Engineer: What is the target, and where is the site?

Analyst: It is a bacterial protein, biphenyl 2,3-dioxygenase, possibly just one domain of it. The site covers several strands, the adjoining loops and a helix near the C-terminus. The structures and binding effects, however plausible, are computed and not measured.

Engineer: The target sequence is: MQITIAKKDEILEGGRKMFAVGEKRLALFNVGGEYYCIGDICSHDDGPVAEGECDGYSIECPRHGAKFDLRDGSVLSFPAIRGIPSYPVEIVGDELTIDIDELLDTLSS
The starting binder, an antibody Fv, is: VH: EVQLQQSGAELVKPGASVKLSCTSSGFKYNIAFMQWVKQRPEEGLEWIGRIDLRNGDTKYDPKFQGKATITVDTSSNTAYLQLNSLTSEDTALYYCTRGDVIQIPGMDYWGQGTLVTVSA VL: DIQMTQSPASLSASVGETVTITCRASGNIKYKVSWFQQKQGKSPQLLVYSANLRADGVPSRFSGSGSGTQYSLKINSLQPEDFGTYYCQHIGFGQSTFGGGTKLEIK

A model of the two together, with the target as the first chain:
């Protein structure tokens, strides 16, 4: 199921928005007019990651410097060894949407 | 415009039951929890339980097991809270609350509250 | 079951001051904390969720923080409209517990 998480104009170039779906904390980024959504959870320490420094497609965890690729959640640097969740963003008119089926499955269990 | 409209105040006798209603309007999604919160006069907030508006699944605080029953009628967008075997301890304001979509806490929007007074 | 210990129970402050309200959970609640404001005679209003995310329309002078078992709500530059009662809440998938509340009064 696709739900709207933001309007396009709500997220300025280089901007970000943190929000939640179910028990999962998420972060939406605008990188050069491209929109990426990841789980706001550092795989190294389970804390928030989206408040960290963003450089291109790289987000750096503010506590230990682990870096993740915004496009797919993959690990870019130590000390992380596992990726983080990624949620492809679909543009429908002026709305940004994601599929929440996997998130709904975790709520049902 | 989103709204949660609750039923009017109730004056009831000990031992009776009461069924409160909460009607939602203007919400974009039906995948949400409707939750109920109790507040006794001059006291704090107590979570009663919630119902998944999609499928009717319920969860209750153990303190309200057997006291409260939460149901939903999806055709009228109305959730209900039934309280059984009323005592003076049940005299309180009862709020319904929900979010836009299933989320934690899912309490972005609140009804106006329904006062239940249990009096001999 | 998670218990939420909120402190202080009451707090007096002047307009323009900065105040902090604290909640301690009986176990690690992993940022699953919300904060609510309730003015007398009104429904509660969500201020902060997921420990530090402000709800829509909430002024930036409200901020949440914390991790593990200890979380705080900070109100910078207190305004006259900020007086009322504040509640923290742990809410998980099938469980919710409110703190005992903090009554914030004008000094």
């Amino acid at each position: 199921m696709q739900i709207t998480i933001a309007k396009k104009d709500e997220i300025l170039e280089g901007g970000r928005k943190m929000f939640a779906v179910g028990e999962k904390r998420l972060a939406l980024f605008n990188v050069g007019g491209e929109y990426y959504c990841i789980g706001d959870i550092c795989s190294h320490d389970d804390g928030p990651v989206a408040e960290g420094e963003c450089d291109g497609y790289s987000i750096e965890c503010p506590r230990h410097g682990a870096k993740f690729d915004l496009r797919d959640g993959s690990v870019l640097s130590f000390p992380a060894i596992r990726g983080i969740p990624s949620y492809p963003v679909e543009i429908v008119g002026d709305e940004l949407t994601i599929d929440i089926d996997e998130l709904l499955d975790t709520l049902s269990s | 415009e989103v709204q949660l409209q609750q039923s009017g105040a109730e004056l009831v006798k000990p031992g009776a039951s009461v069924k409160l209603s909460c009607t939602s309007s203007g919400f974009k999604y039906n995948i949400a929890f409707m939750q109920w919160v109790k507040q006794r006069p001059e006291e704090g907030l107590e979570w009663i339980g919630r119902i998944d508006l999609r499928n009717g699944d319920t969860k209750y605080d153990p303190k309200f097991q057997g006291k409260a029953t939460i149901t939903v009628d999806t055709s009228s967008n109305t959730a209900y809270l039934q309280l059984n075997s009323l005592t003076s301890e049940d005299t309180a304001l009862y709020y319904c609350t929900r979010g836009d979509v299933i989320q934690i806490p899912g309490m972005d929007y609140w009804g106006q509250g329904t006062l239940v007074t249990v009096s001999a | 079951d998670i218990q939420m210990t909120q402190s202080p129970a009451s707090l007096s402050a002047s307009v323009g001051e900065t105040v902090t309200i604290t909640c301690r959970a009986s176990g690690n609640i992993k940022y699953k904390v919300s904060w609510f404001q309730q003015k007398q005679g009104k429904s509660p209003q969500l201020l902060v969720y997921s420990a530090n995310l402000r709800a829509d329309g909430v002024p930036s002078r409200f901020s949440g923080s914390g991790s593990g078992t200890q979380y705080s709500l900070k109100i910078n530059s207190l305004q006259p409209e900020d007086f009322g009662t504040y509640y923290c809440q742990h809410i998980g998938f099938g469980q919710s517990t409110f703190g005992g509340g903090t009554k914030l009064e004008i000094k």

Analyst: Numbering runs sequentially along each chain, and binder residues are marked heavy or light. Each variant is compared with the baseline, the best design so far.

Engineer: Is heavy Y29G + R54H likely to hurt the interaction?

Analyst: Yes, it is predicted to hurt badly. Heavy Tyr29 lies against target Met1 and Ile3 and hydrogen-bonds to the backbone of target Thr4, whereas heavy Arg54 only grazes target Leu104. The variant has no reliable placement. Losing the tyrosine is the likelier cause, though the substitutions are not separated.

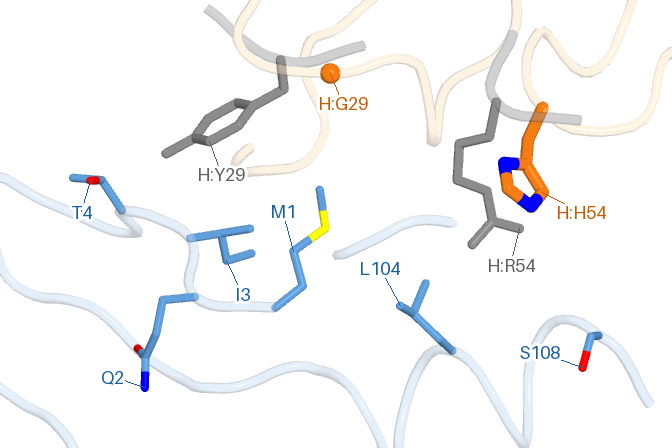
Heavy Y29G + R54H near target Met1, Ile3, Thr4 and Leu104, with old side chains gray, new ones orange and target residues blue. In every panel, a dashed line is a polar contact in that particular model; the discussion ignores those that don't recur across predictions.

Engineer: What's the effect of heavy I31T + light K32L + light F93I on binding?

Analyst: Positive, as modelled, so this becomes the baseline. Heavy Thr31 keeps target Met1 and, along with heavy Ile102, reaches target Leu104. Light Leu32 gives up the lysine's salt bridge to target Glu23 but still rests against it. Light Ile93 retains target Glu23 and Leu107, and its backbone adds a hydrogen bond to that glutamate. The salt bridge seems dispensable in this combination.

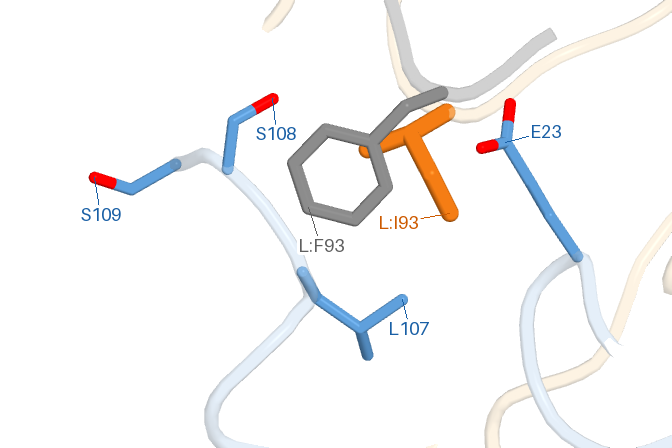
Light F93I beside target Glu23, Leu107, Ser108 and Ser109.

Engineer: Does heavy K28V + light L53V push affinity up or down?

Analyst: Far down, by prediction. Heavy Lys28 hydrogen-bonds to target Thr4 and forms a salt bridge with target Glu95, while light Leu53 nestles against target Met18, Phe19 and Arg25. No dependable complex emerges. Valine cannot supply the polar contacts and may be too short for the packing, so either substitution could be responsible.

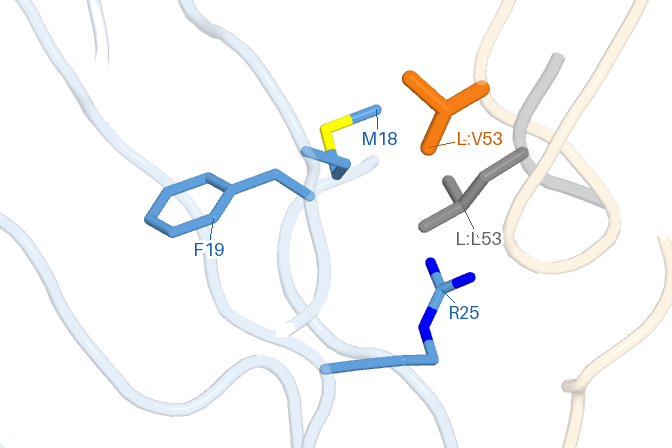
Light L53V beside target Met18, Phe19 and Arg25.

Engineer: True or false: heavy K28R + P105I strengthens binding.

Analyst: True, predicted binding improves, and both carry forward. Heavy Arg28 preserves the lysine's links to target Thr4 and Glu95. Heavy Ile105 meets target Gly22 and Glu23, where proline has no consistent contact. Nearby, heavy Ile102 gains target Ile5 and Phe19 but loses its backbone bond to target Gly22, and heavy Ile104 gains target Leu107. Heavy Thr31 and Ile102 both leave target Leu104. The new hydrophobic packing may outweigh these losses.

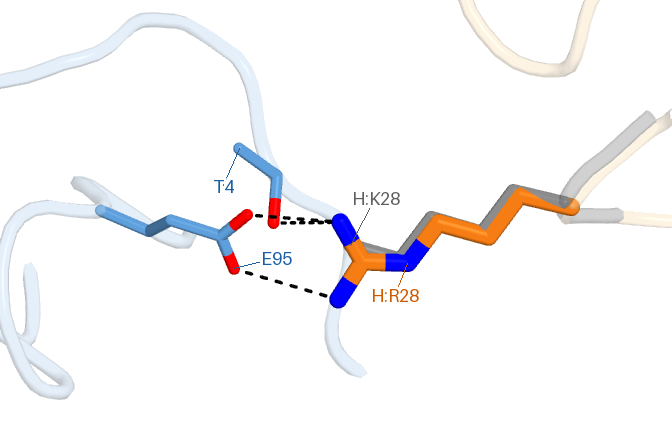
Heavy K28R beside target Thr4 and Glu95.

Engineer: Is light Y31S + G92A likely to weaken binding?

Analyst: Yes, a large loss is expected. Light Tyr31 covers target Gly47 and Pro48, while serine makes no lasting contact. Light position 92 only brushes target Glu23 either way. Light Ser50 gains a hydrogen bond to target Arg25, and light Asn52 loses one to target Glu51. Aromatic rings stack well on proline, so the missing ring is the probable cost.

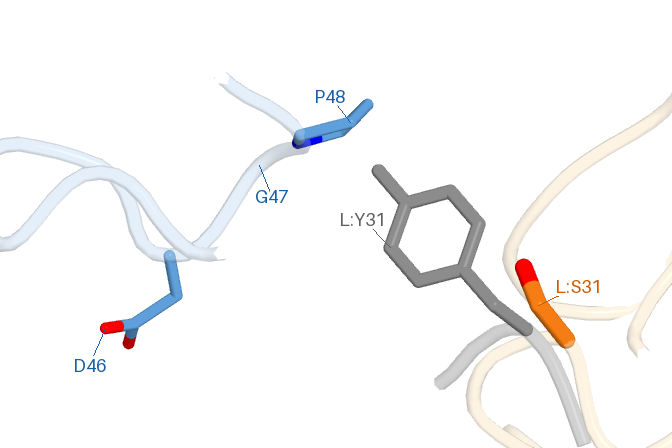
Light Y31S beside target Asp46, Gly47 and Pro48.

Engineer: What does heavy I102W + Q103F do to binding?

Analyst: Negative, in the prediction. Heavy Ile102 fits against target Ile5 and Phe19, but tryptophan merely skims target Ala20 and Gly22, perhaps because it is too bulky. Heavy position 103 keeps its backbone bond to target Ala20, while light Ile93 loses its bond to target Glu23.

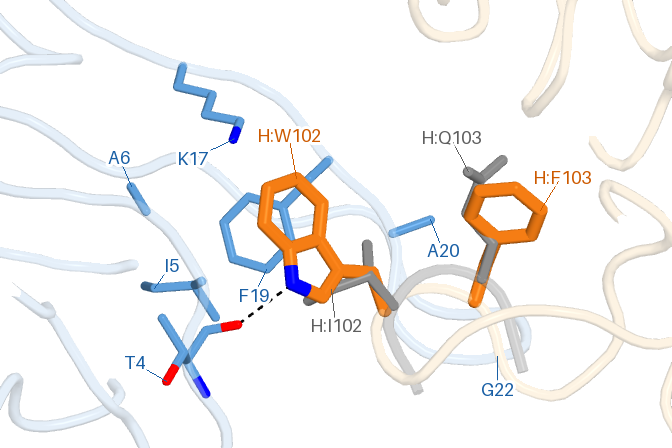
Heavy I102W + Q103F near target Ile5, Phe19, Ala20 and Gly22.

Engineer: Which way does heavy Y29I + light L32W + light I93L move affinity?

Analyst: Sharply down, as computed. In the baseline, heavy Tyr29 holds the target's N-terminal stretch, and light Leu32 and Ile93 both touch target Glu23. The variant cannot be placed with confidence. Removing the tyrosine may again matter, but crowding around the glutamate is also possible.

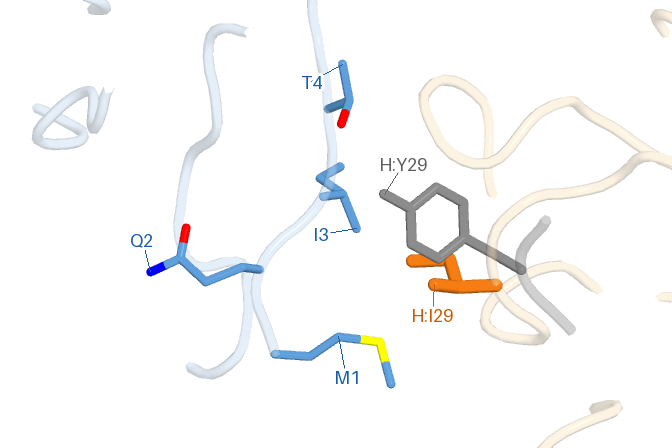
Heavy Y29I beside target Met1, Gln2, Ile3 and Thr4.

Engineer: True or false: heavy R28H + light Y31S tightens binding.

Analyst: False; predicted binding is much weaker. The variant has no trustworthy pose to inspect. Histidine is shorter than heavy Arg28 and mostly uncharged, so it probably serves target Thr4 and Glu95 poorly. The ring over target Pro48 goes too, so histidine's share is uncertain.

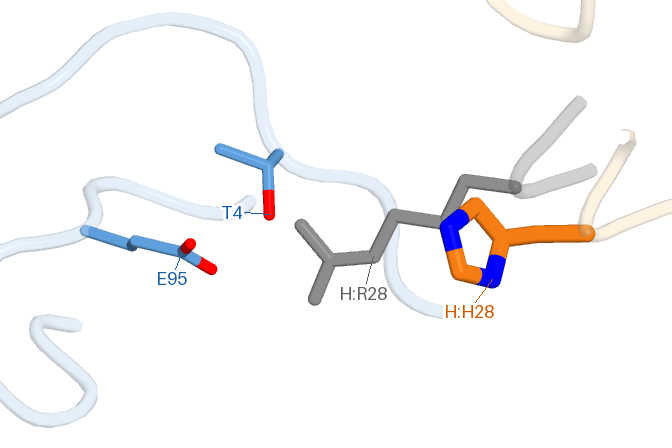
Heavy R28H beside target Thr4 and Glu95.

Engineer: Would heavy I104G + light G92S hurt the interaction?

Analyst: No, it is predicted to help, and both join the baseline. Heavy position 104 trades packing against target Leu107 for a backbone hydrogen bond to target Ala20, and heavy Ile102 gains one there too. Light Ser92, like the glycine, hardly reaches target Glu23. A small, flexible residue may let the heavy loop lie along the target strand, though serine could contribute.

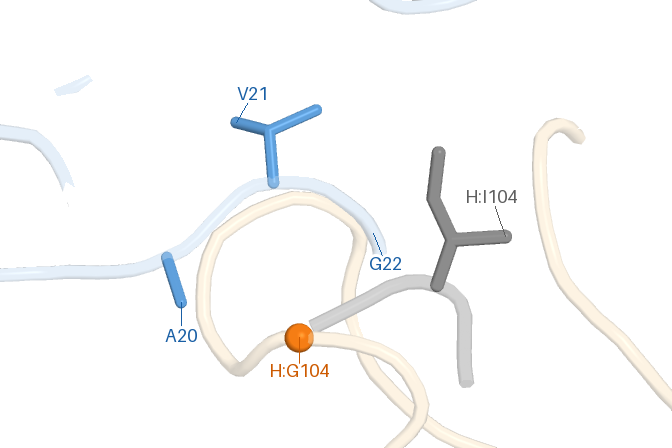
Heavy I104G near target Ala20, Val21 and Gly22, with the old binder laid onto the new pose.

Engineer: What's the effect of heavy R54L + light Y49N + light N52I?

Analyst: Strongly negative for modelled binding. Light Tyr49 rests on target Ala20, light Asn52 hydrogen-bonds to target Arg25 and Glu51, and heavy Arg54 scarcely meets target Leu104. The variant finds no convincing placement. Asparagine lacks the ring and isoleucine's side chain cannot hydrogen-bond, which makes the light substitutions the main suspects.

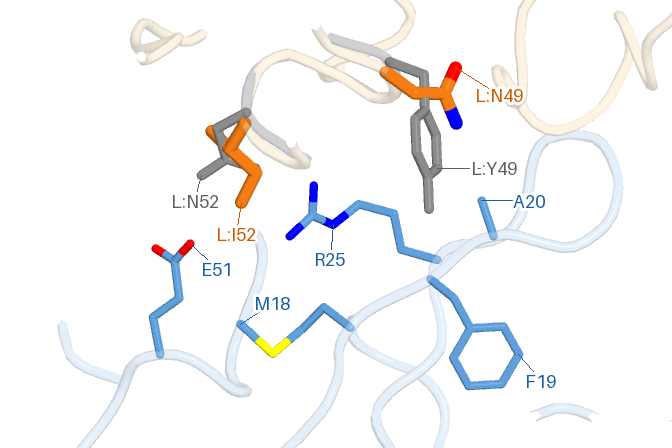
Light Y49N + N52I near target Ala20, Arg25 and Glu51, with the variant laid onto the earlier design's pose.

Engineer: Does heavy T31I + A32G send affinity up or down?

Analyst: Up, by prediction, and both are kept. The restored heavy Ile31 still touches target Met1 and exchanges target Leu104 for Leu107. Heavy Gly32 just reaches that leucine, where alanine has no stable contact. The target's tail also engages: heavy Phe33 lies against target Ser108, heavy Asp52 hydrogen-bonds to it, and heavy Arg50 bonds to target Ser109. Removing the alanine methyl may make room for this.

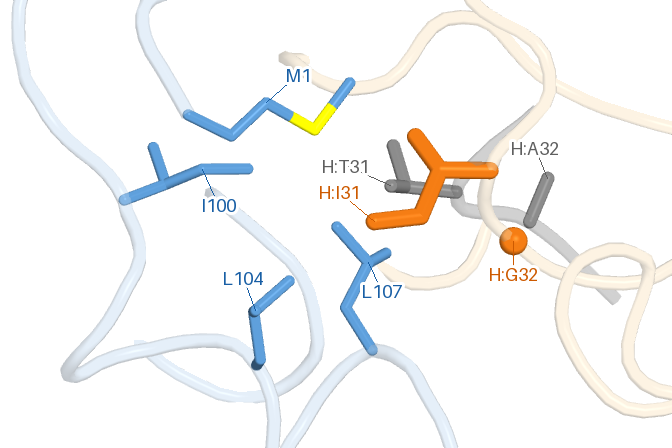
Heavy T31I + A32G near target Met1, Ile100, Leu104 and Leu107.

Engineer: True or false: heavy G32L + G104L strengthens binding.

Analyst: False; computed binding falls steeply. Heavy Leu32 loses the glycine's faint touch on target Leu107. Heavy Leu104 meets target Val21 but gives up the backbone bond to target Ala20. Light Ile93 regains target Leu107, yet contacts with target Ser108 and Ser109 are lost. Bulk at one or both positions apparently disturbs the fit.

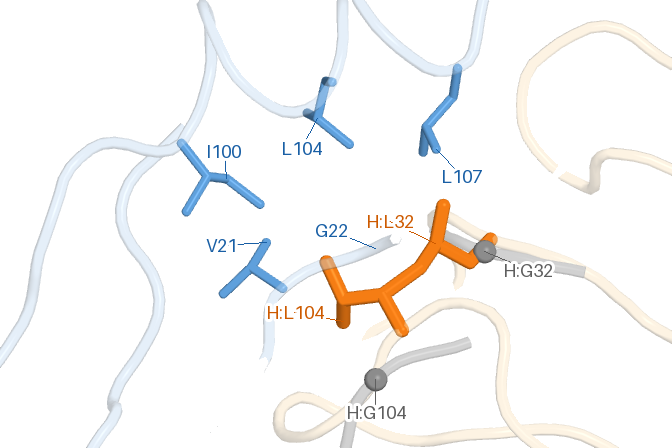
Heavy G32L + G104L near target Val21, Gly22 and Leu107, with the old binder laid onto the new pose.

Engineer: Is heavy I105T + light I91V likely to hurt?

Analyst: Yes, weaker binding is expected. Heavy Ile105 presses against target Gly22 and Glu23, whereas threonine only grazes the glycine. Light position 91 has no regular target contact in either form. Heavy Phe33 and Asp52 also lose contacts with the target's tail. The smaller, polar threonine is the likelier cause.

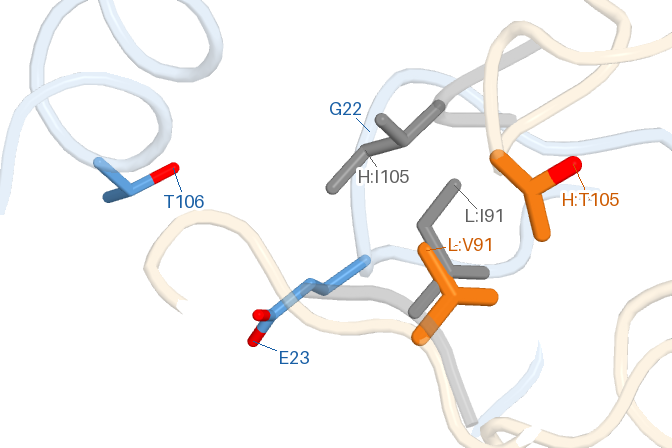
Heavy I105T + light I91V with target Gly22, Glu23 and Thr106.

Engineer: What's the effect of heavy I31A + G104R on binding?

Analyst: Very negative, as predicted. Heavy Ala31 keeps target Met1 but not Leu107. Heavy Arg104 leans on target Leu104 instead of bonding to target Ala20. Heavy Ile102 gains a backbone bond to target Val21 and light Ile93 reaches target Leu107, but heavy Phe33 and Arg50 lose their hold on the target's C-terminal end. Both lost packing and a displaced loop could contribute.

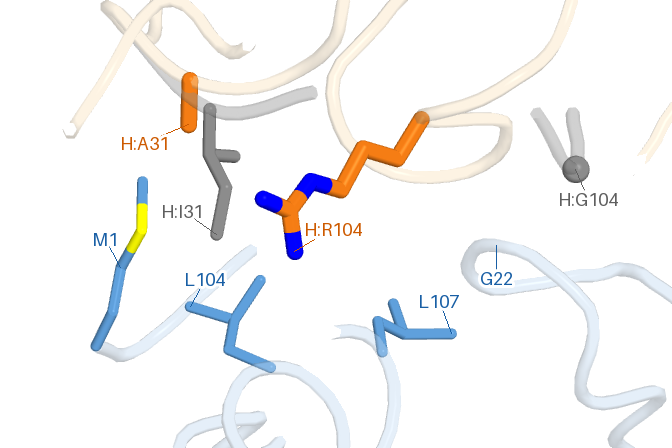
Heavy I31A + G104R near target Met1, Gly22, Leu104 and Leu107, with the old binder laid onto the new pose.

Engineer: Does heavy Y29R + light Y31V push affinity up or down?

Analyst: Far down, as modelled. Heavy Arg29 keeps target Met1 and bonds to the backbone of target Gln2, but lacks the tyrosine's contacts with target Ile3 and Thr4. Light Val31 leaves target Gly47 and Pro48, only brushing target Arg25. Tail contacts fade too, and new packing elsewhere on target Ile3 and Leu107 apparently cannot compensate.

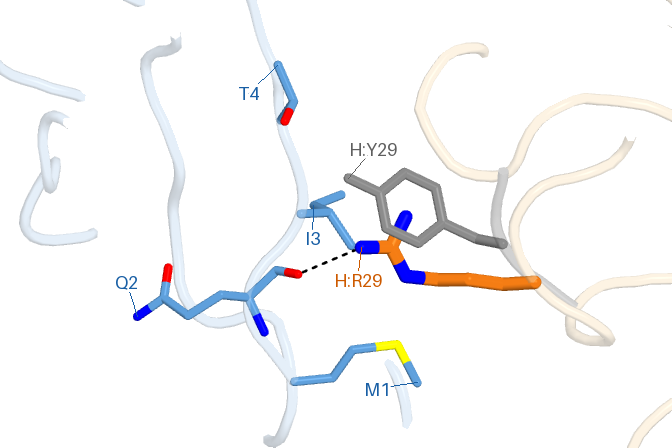
Heavy Y29R beside target Met1, Gln2, Ile3 and Thr4.

Engineer: Which design is best overall?

Analyst: The one carrying heavy K28R + A32G + I104G + P105I and light K32L + G92S + F93I. It is predicted to bind far better than the start, with a confidently modelled interface.

Its sequence is: VH: EVQLQQSGAELVKPGASVKLSCTSSGFRYNIGFMQWVKQRPEEGLEWIGRIDLRNGDTKYDPKFQGKATITVDTSSNTAYLQLNSLTSEDTALYYCTRGDVIQGIGMDYWGQGTLVTVSA VL: DIQMTQSPASLSASVGETVTITCRASGNIKYLVSWFQQKQGKSPQLLVYSANLRADGVPSRFSGSGSGTQYSLKINSLQPEDFGTYYCQHISIGQSTFGGGTKLEIK

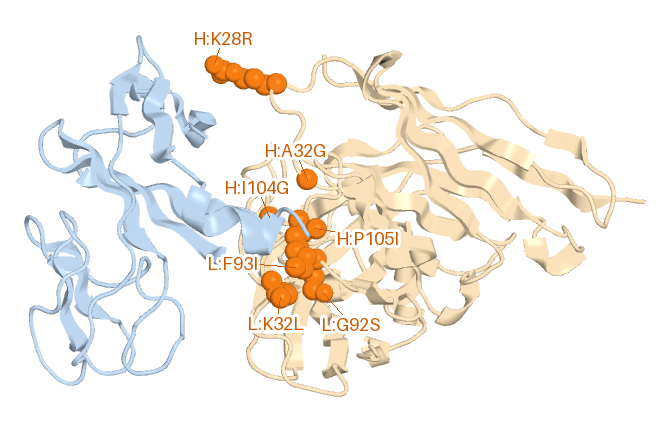
The whole final complex, with the target pale blue, the binder pale orange and side chains that differ from the start as orange spheres.

Engineer: What does this target want from a binder?

Analyst: The substitutions come in groups, so single-position preferences are inferences. The predictions favor a long positive side chain at heavy 28 for target Thr4 and Glu95, tyrosine at heavy 29 for the target's N-terminus, and tyrosine at light 31 over target Pro48. They favor isoleucines at heavy 102 and 105 for packing, with glycine at heavy 104 allowing backbone bonds to target Ala20. Heavy Ile31 with Gly32 seems to help engage the target's tail.

Around target Glu23, aliphatic light Leu32 and Ile93 do well without a salt bridge, and light Tyr49, Asn52 and Leu53 look worth keeping. The predictions disfavor removing the interface tyrosines, replacing hydrogen-bonding side chains with hydrophobic ones at heavy 28 or light 52, shrinking heavy 105, and adding bulk at heavy 32, 102 or 104.